The starting design is a 125-residue nanobody that sits against a Fido domain-containing protein. Its CDR1 and CDR2 loops rest mainly on the target's helices, while CDR3 reaches across one of those helices to run alongside a target loop. None of these binders has been made or tested, so every structure and every effect on binding is a prediction.

Target sequence: MTVHYLSGEEILVAGSIASGFTLTVGEPAQFEANVARPATSMFGEDAFPDLWTKAAALLHAFATTQTLLDGNKRTAWAAAWTFLIFNGEVPLWWSAKLMDAYAERFMLQVAAGDLTVEQIATRLHEQAPRY

Starting nanobody: QVQLQESGGGLVQAGGSLRLSCAASGRTESIALTGWFRQAPGKEREFVATIFRKRDITYYTDSVKGRFTISRDNAKNTVYLQMNSLKPDDTAVYYCAALAVLRDSSGRLYVREYWGQGTQVTVSS

Co-folded model of the target and the binder:
């Protein structure tokens, strides 16, 4: 299966929708590193081997690094679900729920460094809408 | 700089169809997402549909699913909204909006939104 990775532009527009305001990158090098994180490969193997851990890696990167002047947690949330939508794990209509389904308490835990990528992946899977 | 111009609005009987166009000019390559919004009298502006510039990924509000179709022609820098099975509740001013990703003088990426002036759609019973 070919994985469809998000561009920085796609992440910024998804995050702007989820945040309710337009975004600005404050840390360009970290931003590019965050965008590339889900595709990380080590010794010829994916560091994040499935779509849920790839989405969680993207979420974790944006939630913990303050790469945007504002809207980091909402962008982390939006990027993860947009990634899952682009890869067919979540229905296309789910995007209308990005703002309504935002899990503030969960995202505060992620931003505080309290959750691993694996724990985040599990929680995203549990919260995913049913088909 | 991006400018958006809507066209195609008008008066139509319930059950009829209209196609709206949103023509973009200026730095159109910077547009990442284009959408349609509408505002009925006395109501807040509401989301209708969006489409990504480089992906065949669309989103619709529930009340228009199956009746409205958003599409794009990137060569013409134009996004369309085909509206079928129109209802009086679809009466509103329809706005085209775009989110563009731009770079400032220091190289930072930022998002800017652009809006058209709107086109009136009136659906009579």
């Amino acid at each position: 299966m070919t994985v469809h990775y998000l561009s920085g532009e796609e992440i910024l527009v998804a995050g702007s929708i989820a945040s309710g305001f337009t975004l600005t990158v404050g840390e360009p090098a970290q931003f590019e590193a965050n965008v590339a994180r889900p595709a990380t490969s080590m010794f010829g193997e994916d560091a994040f081997p499935d779509l849920w851990t790839k989405a969680a890696a993207l979420l974790h990167a944006f939630a913990t690094t303050q790469t945007l002047l504002d809207g980091n947690k909402r962008t982390a949330w939006a990027a993860a679900w947009t990634f899952l939508i682009f890869n067919g794990e979540v229905p296309l209509w789910w995007s209308a729920k990005l703002m309504d389904a935002y899990a503030e308490r969960f995202m505060l835990q992620v931003a505080a460094g309290d959750l691993t990528v694996e724990q985040i992946a599990t929680r995203l899977h549990e919260q995913a809408p049913r088909y | 700089q991006v400018q958006l111009q809507e066209s195609g609005g008008g008066l139509v009987q319930a059950g009829g169809s209209l196609r709206l166009s949103c023509a973009a000019s200026g730095r159109t390559e910077s547009i990442a997402l284009t959408g349609w919004f509408r505002q009925a009298p006395g109501k807040e502006r509401e989301f209708v549909a969006t489409i990504f510039r480089k992906r065949d990924i669309t989103y619709y509000t529930d009340s228009v699913k199956g009746r409205f179709t958003i599409s794009r022609d990137n060569a013409k820098n134009t996004v369309y909204l085909q509206m079928n099975s129109l209802k009086p509740d679809d009466t509103a001013v329809y706005y085209c909006a775009a989110l563009a990703v731009l770079r400032d003088s220091s190289g930072r990426l930022y998002v800017r939104e652009y809006w058209g002036q709107g086109t009136q759609v009136t659906v009579s019973s």

Residues are numbered sequentially along each chain, not by an antibody scheme. The binder's A32, L33, F52 and L99 gather around target V13. Binder R55 forms a salt bridge with target E10, and binder I57 lies against target F86 and L92. In CDR3, L109 and V111 make backbone hydrogen bonds to target V25 and L23. Each variant is compared with the parent sequence, meaning the best design so far.

What happens with R55V/R108L/L109I, spread over CDR2 and CDR3?

Prediction: Computed binding goes down sharply, and the variant has no reliable placement. Valine cannot supply R55's salt bridge to target E10 or its side-chain hydrogen bonding. Binder R108 only grazes the target, while L109 rests on target L12. With three replacements together, the blame cannot be divided.

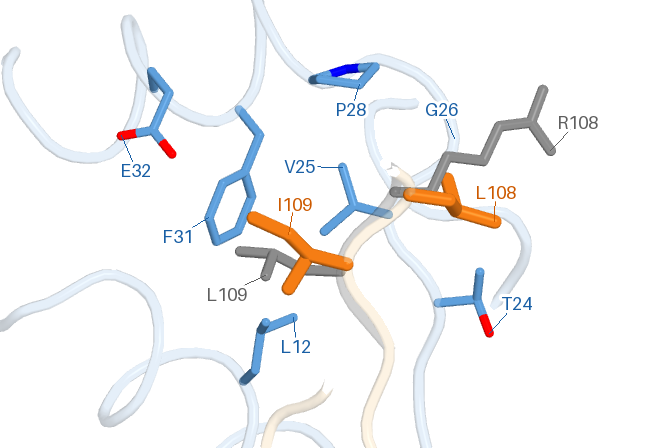
L109I and R108L, laid onto the parent's pose near target L12, V25 and P28, with old side chains gray, new ones orange and target residues blue. These views use one predicted model apiece and draw its polar contacts as dashes; a bond that most other predictions lack is treated as absent in the text.

How does V101Y in CDR3 fare?

Prediction: This variant is predicted to bind far worse. The binder's compact valine sits against E9 on a target helix. With tyrosine the pose is uncertain, and a plausible inference is that the large ring has too little room.

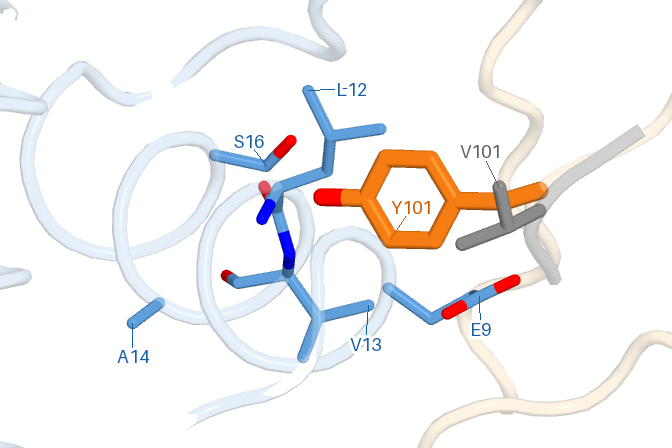
V101Y, laid onto the parent's pose near target E9, L12 and V13.

What about R55D/L109I, which includes a charge reversal in CDR2?

Prediction: The pair brings a predicted loss. Aspartate would put a negative charge where arginine pairs with the acidic target E10, and isoleucine branches next to the backbone that bonds to target V25. Either could matter, but no dependable pose emerges to tell us.

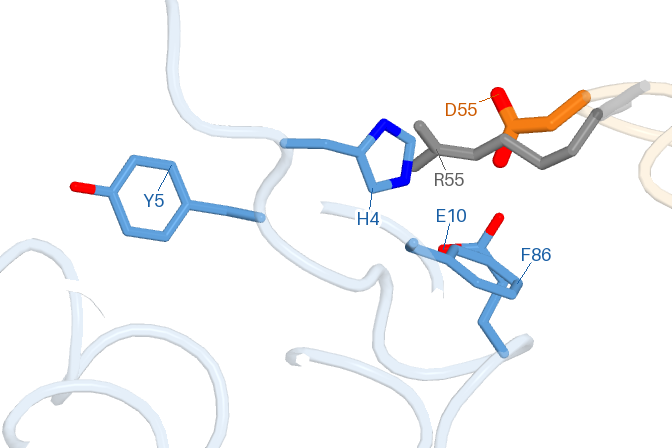
R55D with target H4, Y5, E10 and F86.

What does R55I do on its own?

Prediction: It is predicted to destabilize the complex greatly, leaving no settled pose. Binder R55 pairs with target E10, hydrogen-bonds to the backbone of target Y5 and lies against target F86. Isoleucine offers only nonpolar contact, so the missing polar interactions are a likely cause.

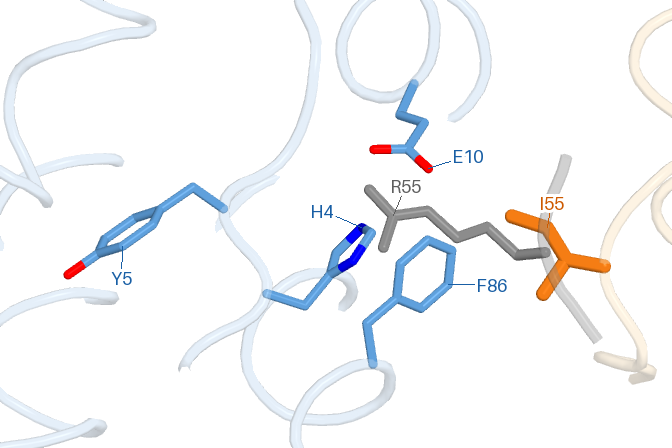
R55I with target H4, Y5, E10 and F86.

And R55K, which keeps the positive charge?

Prediction: Computed binding again falls steeply, with no trustworthy pose. Charge alone is apparently insufficient. Arginine's flat guanidinium group reaches farther than lysine's amine and donates hydrogen bonds in several directions, which may let it serve target E10 and Y5 at once.

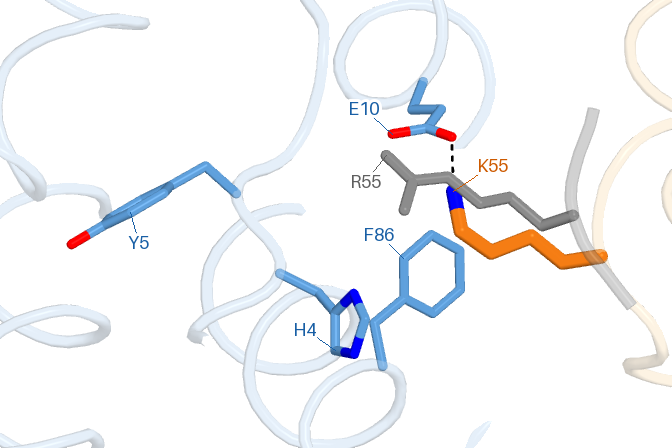
R55K with target H4, Y5, E10 and F86.

What follows from L109F in CDR3?

Prediction: The variant is predicted to bind much more weakly. Binder L109 leans on target L12 while its backbone pairs with target V25. Phenylalanine is also hydrophobic, but its rigid ring may disturb that arrangement, although the pose is too uncertain to confirm this.

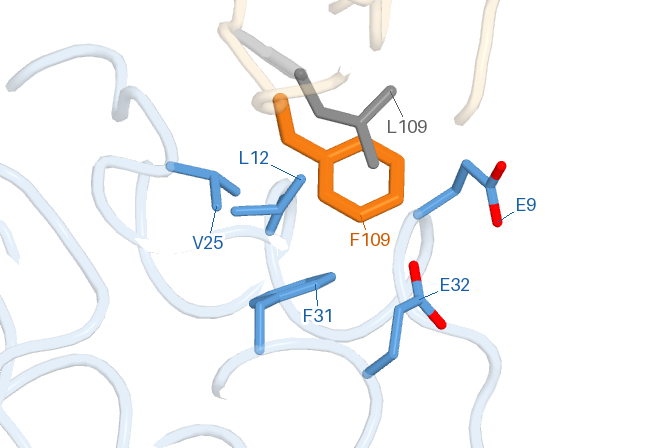
L109F, laid onto the parent's pose near target L12, V25 and F31.

How does the binder respond to L33V/F52S/R112S, one replacement in each CDR?

Prediction: The result is a large predicted loss, without a reliable pose. In the parent sequence, L33 touches target V13 and I17, F52 covers target E10, V13 and F86, and R112 only brushes target T22. Shrinking the first two probably strips away hydrophobic contact, though no replacement is tried alone.

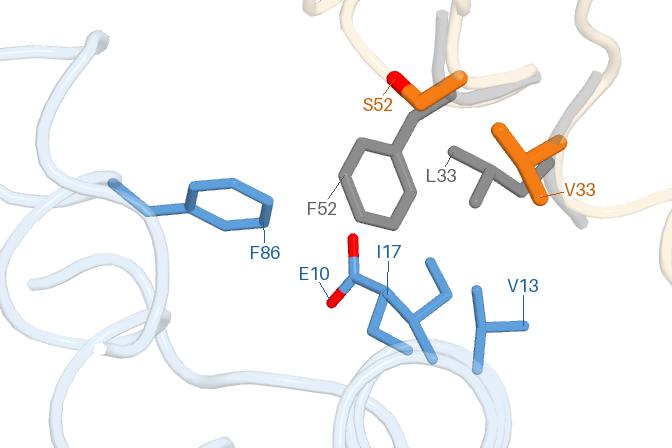
L33V and F52S with target E10, V13, I17 and F86.

What is the effect of L99M in CDR3?

Prediction: Computed binding drops a long way. Binder L99 rests on target V13, and with methionine the nanobody cannot be placed with confidence. The two side chains are similar in size and both nonpolar, so leucine's branched shape may be what fits.

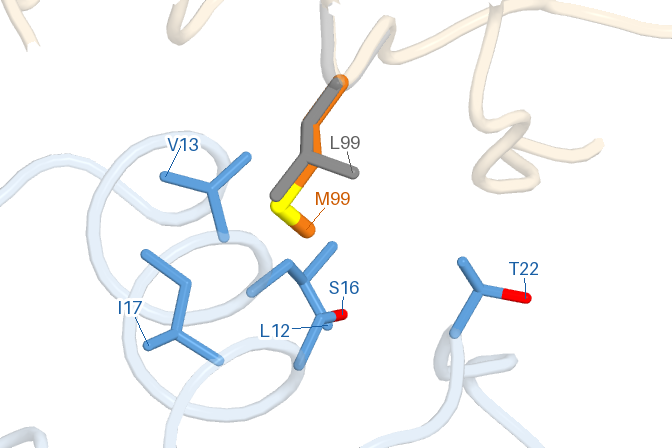
L99M, laid onto the parent's pose near target V13, S16 and I17.

What of V111I, which adds a single carbon in CDR3?

Prediction: This variant is predicted to bind far worse, and its pose is unresolved. Binder V111 nestles against target L12 and T22, with its backbone hydrogen-bonded to target T22 and L23. Such bonds need a close approach, which even a little extra bulk might prevent.

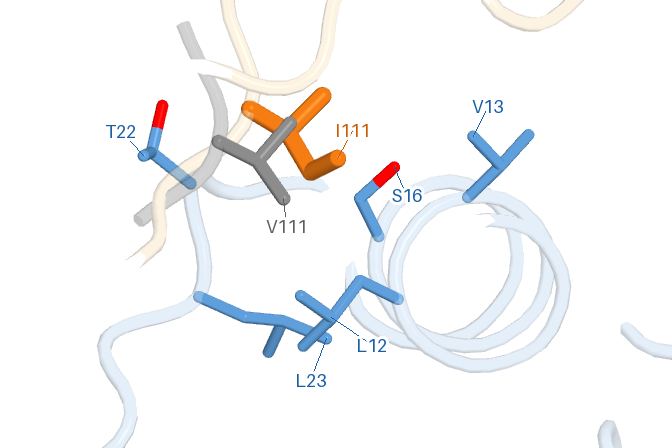
V111I with target L12, S16, T22 and L23.

Where does R108Y, also in CDR3, lead?

Prediction: It is predicted to destabilize the complex severely, and no firm pose is found. Binder R108 only skims target V25, G26 and P28, so its contacts do not explain a loss this large.

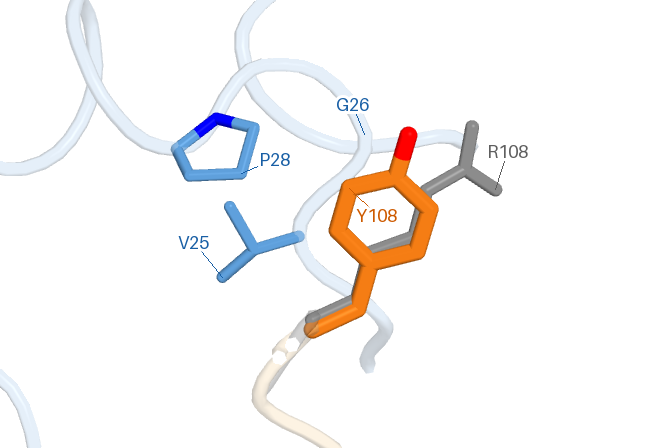
R108Y with target V25, G26 and P28.

How does the CDR2 pair F52L/T58W turn out?

Prediction: Computed binding goes down, and the placement is doubtful. Leucine offers less surface than the ring that covers target E10, V13 and F86. Tryptophan adds bulk where binder T58 scarcely reaches target L92. Either replacement could be responsible.

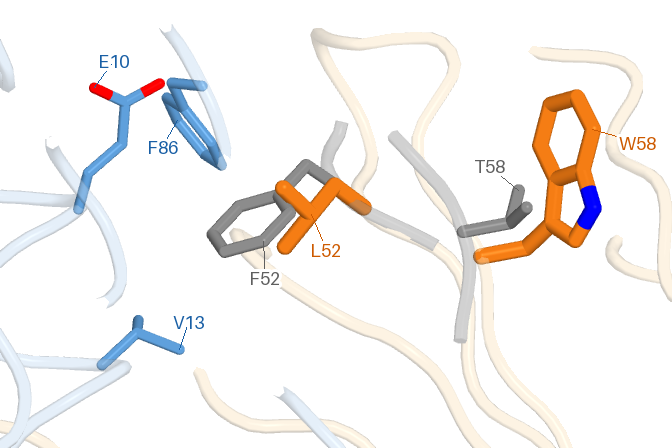
F52L and T58W with target E10, V13 and F86.

What happens with E29S/A32V/Y110H, in CDR1 and CDR3?

Prediction: The variant is predicted to bind better, and it becomes the parent sequence. Where binder A32 touches only target V13, valine also reaches target E9 and E10. H110 keeps tyrosine's contact with target T24 and adds a hydrogen bond to it. Binder position 29 has no lasting contact before or after.

Elsewhere, binder V101 picks up target L12 and binder V111 settles against target L23, while binder L33 loses target I17. Fuller packing and the new hydrogen bond are both plausible causes, but neither is isolated.

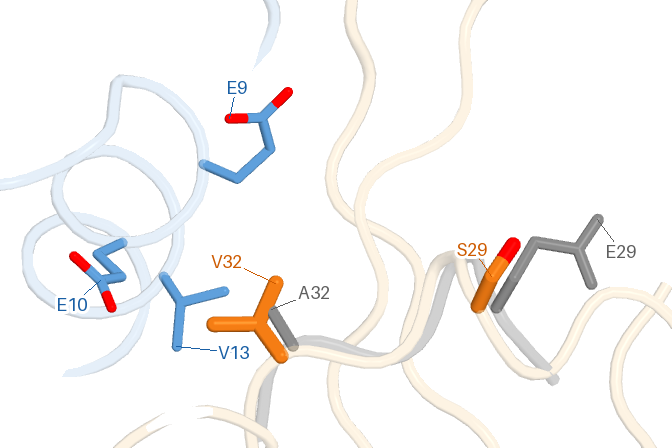
A32V and E29S with target E9, E10 and V13.

On this new parent sequence, what does R108K do?

Prediction: It is predicted to bind more weakly. Binder R108 now lies against target T24, whereas lysine gives up that contact and only brushes target V25. Since lysine keeps the charge and the earlier tyrosine also fares poorly, arginine's particular reach and shape may matter.

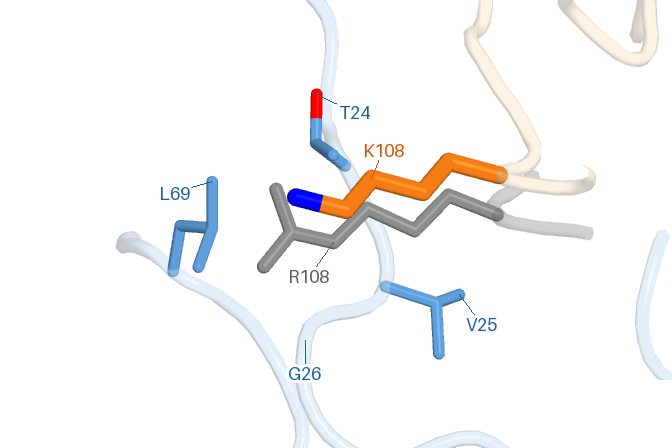
R108K with target T24, V25, G26 and L69.

What comes of T58S/R112Q, in CDR2 and CDR3?

Prediction: This is a large predicted gain, and both replacements join the parent sequence. The contacts do not account for it. Binder position 58 just grazes target L92 as either threonine or serine, position 112 has no stable contact in either form, and H110 even loses its packing against target T24. An indirect effect on loop shape or charge is possible.

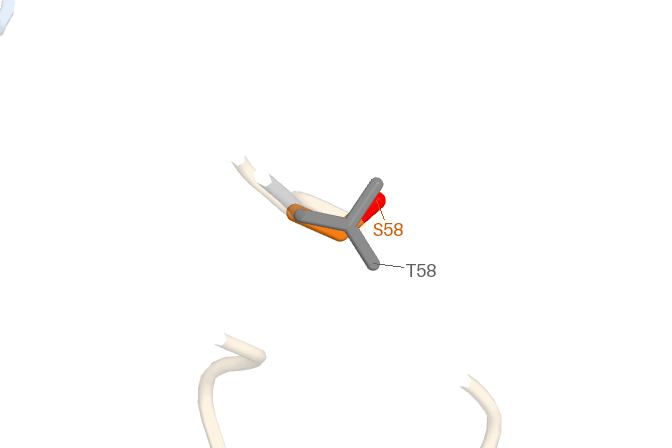
T58S, with no target residue near enough to be drawn.

How does V101N/R108E/L109M, all within CDR3, compare?

Prediction: Computed binding goes down steeply, with no dependable pose. Asparagine puts a polar group where binder V101 meets target E9 and L12. Glutamate reverses the charge beside target T24, and methionine replaces a leucine now resting on target V25. Other replacements at each position also bring predicted losses, so all three are suspects.

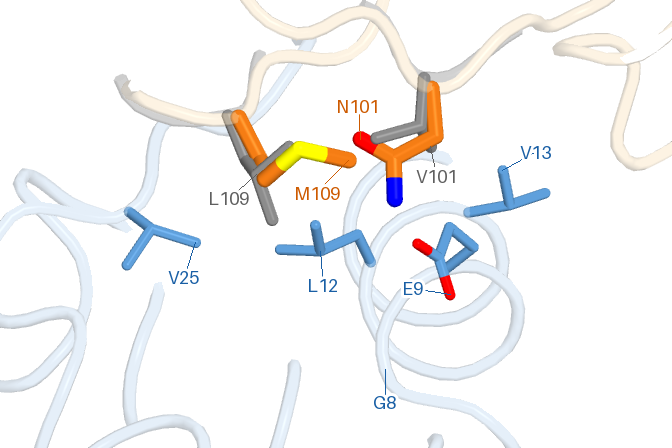
L109M and V101N, laid onto the parent's pose near target E9, L12 and V25.

What does S105P do in CDR3?

Prediction: Computed binding is essentially unchanged, and the parent sequence keeps its serine. Neither residue holds a contact with the target, and the loop seems to tolerate proline's stiffer backbone here.

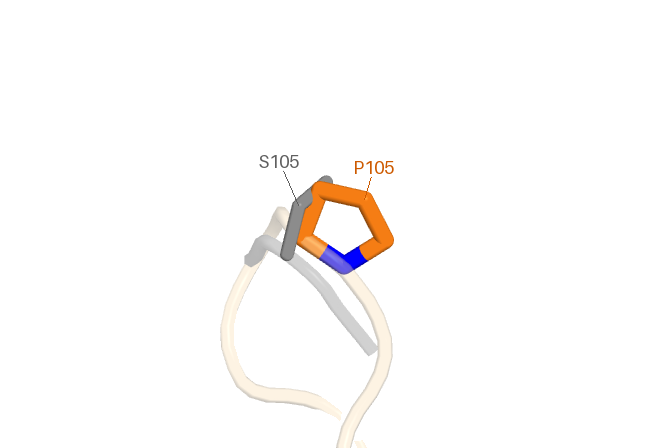
S105P, with no target residue near enough to be drawn.

And what is the effect of F52W in CDR2?

Prediction: The variant is predicted to bind more tightly, and tryptophan is kept. In the current parent sequence, F52 touches only target F86. The larger indole ring spans target E10, V13 and F86, recovering the contacts that phenylalanine makes in the starting design. Broader coverage probably explains the gain, and fits the losses in variants carrying serine or leucine here.

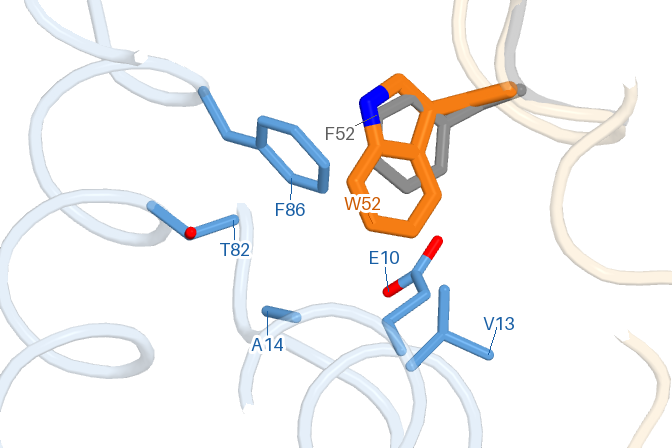
F52W with target E10, V13 and F86.

The best design overall therefore carries E29S/A32V/F52W/T58S/Y110H/R112Q. It is predicted to bind far better than the starting nanobody, and its interface is modelled with confidence.

Final nanobody: QVQLQESGGGLVQAGGSLRLSCAASGRTSSIVLTGWFRQAPGKEREFVATIWRKRDISYYTDSVKGRFTISRDNAKNTVYLQMNSLKPDDTAVYYCAALAVLRDSSGRLHVQEYWGQGTQVTVSS

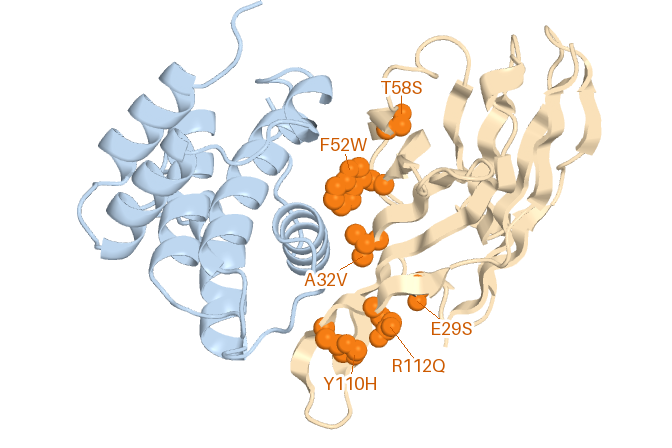
The whole final complex, with the target pale blue, the binder pale orange and the side chains that differ from the start as orange spheres.

So what does this target want from a binder? Over the helical patch formed by target E9, E10, V13 and F86, the predictions favor close nonpolar coverage, with a large aromatic at binder position 52, preferably tryptophan. In the best design, binder V32, L33 and L99 also meet target V13, and binder I57 lies on target F86 and L92. At binder position 55 the predictions favor arginine specifically, linking target E10 with the backbone of target Y5.

Along the target loop from T22 to V25, they favor a CDR3 that keeps its backbone hydrogen bonds, with leucine at 109 and valine at 111. Binder R108 and H110 sit against target T24, and a compact valine at 101 fits against target E9 and L12. The predictions also favor binder S58 with Q112, though only as a pair and for unclear reasons.

They argue against extra bulk at binder positions 101, 109 and 111, and against treating similar residues as interchangeable. Lysine for arginine at 55 or 108, methionine for leucine at 99 and isoleucine for valine at 111 all lower computed binding.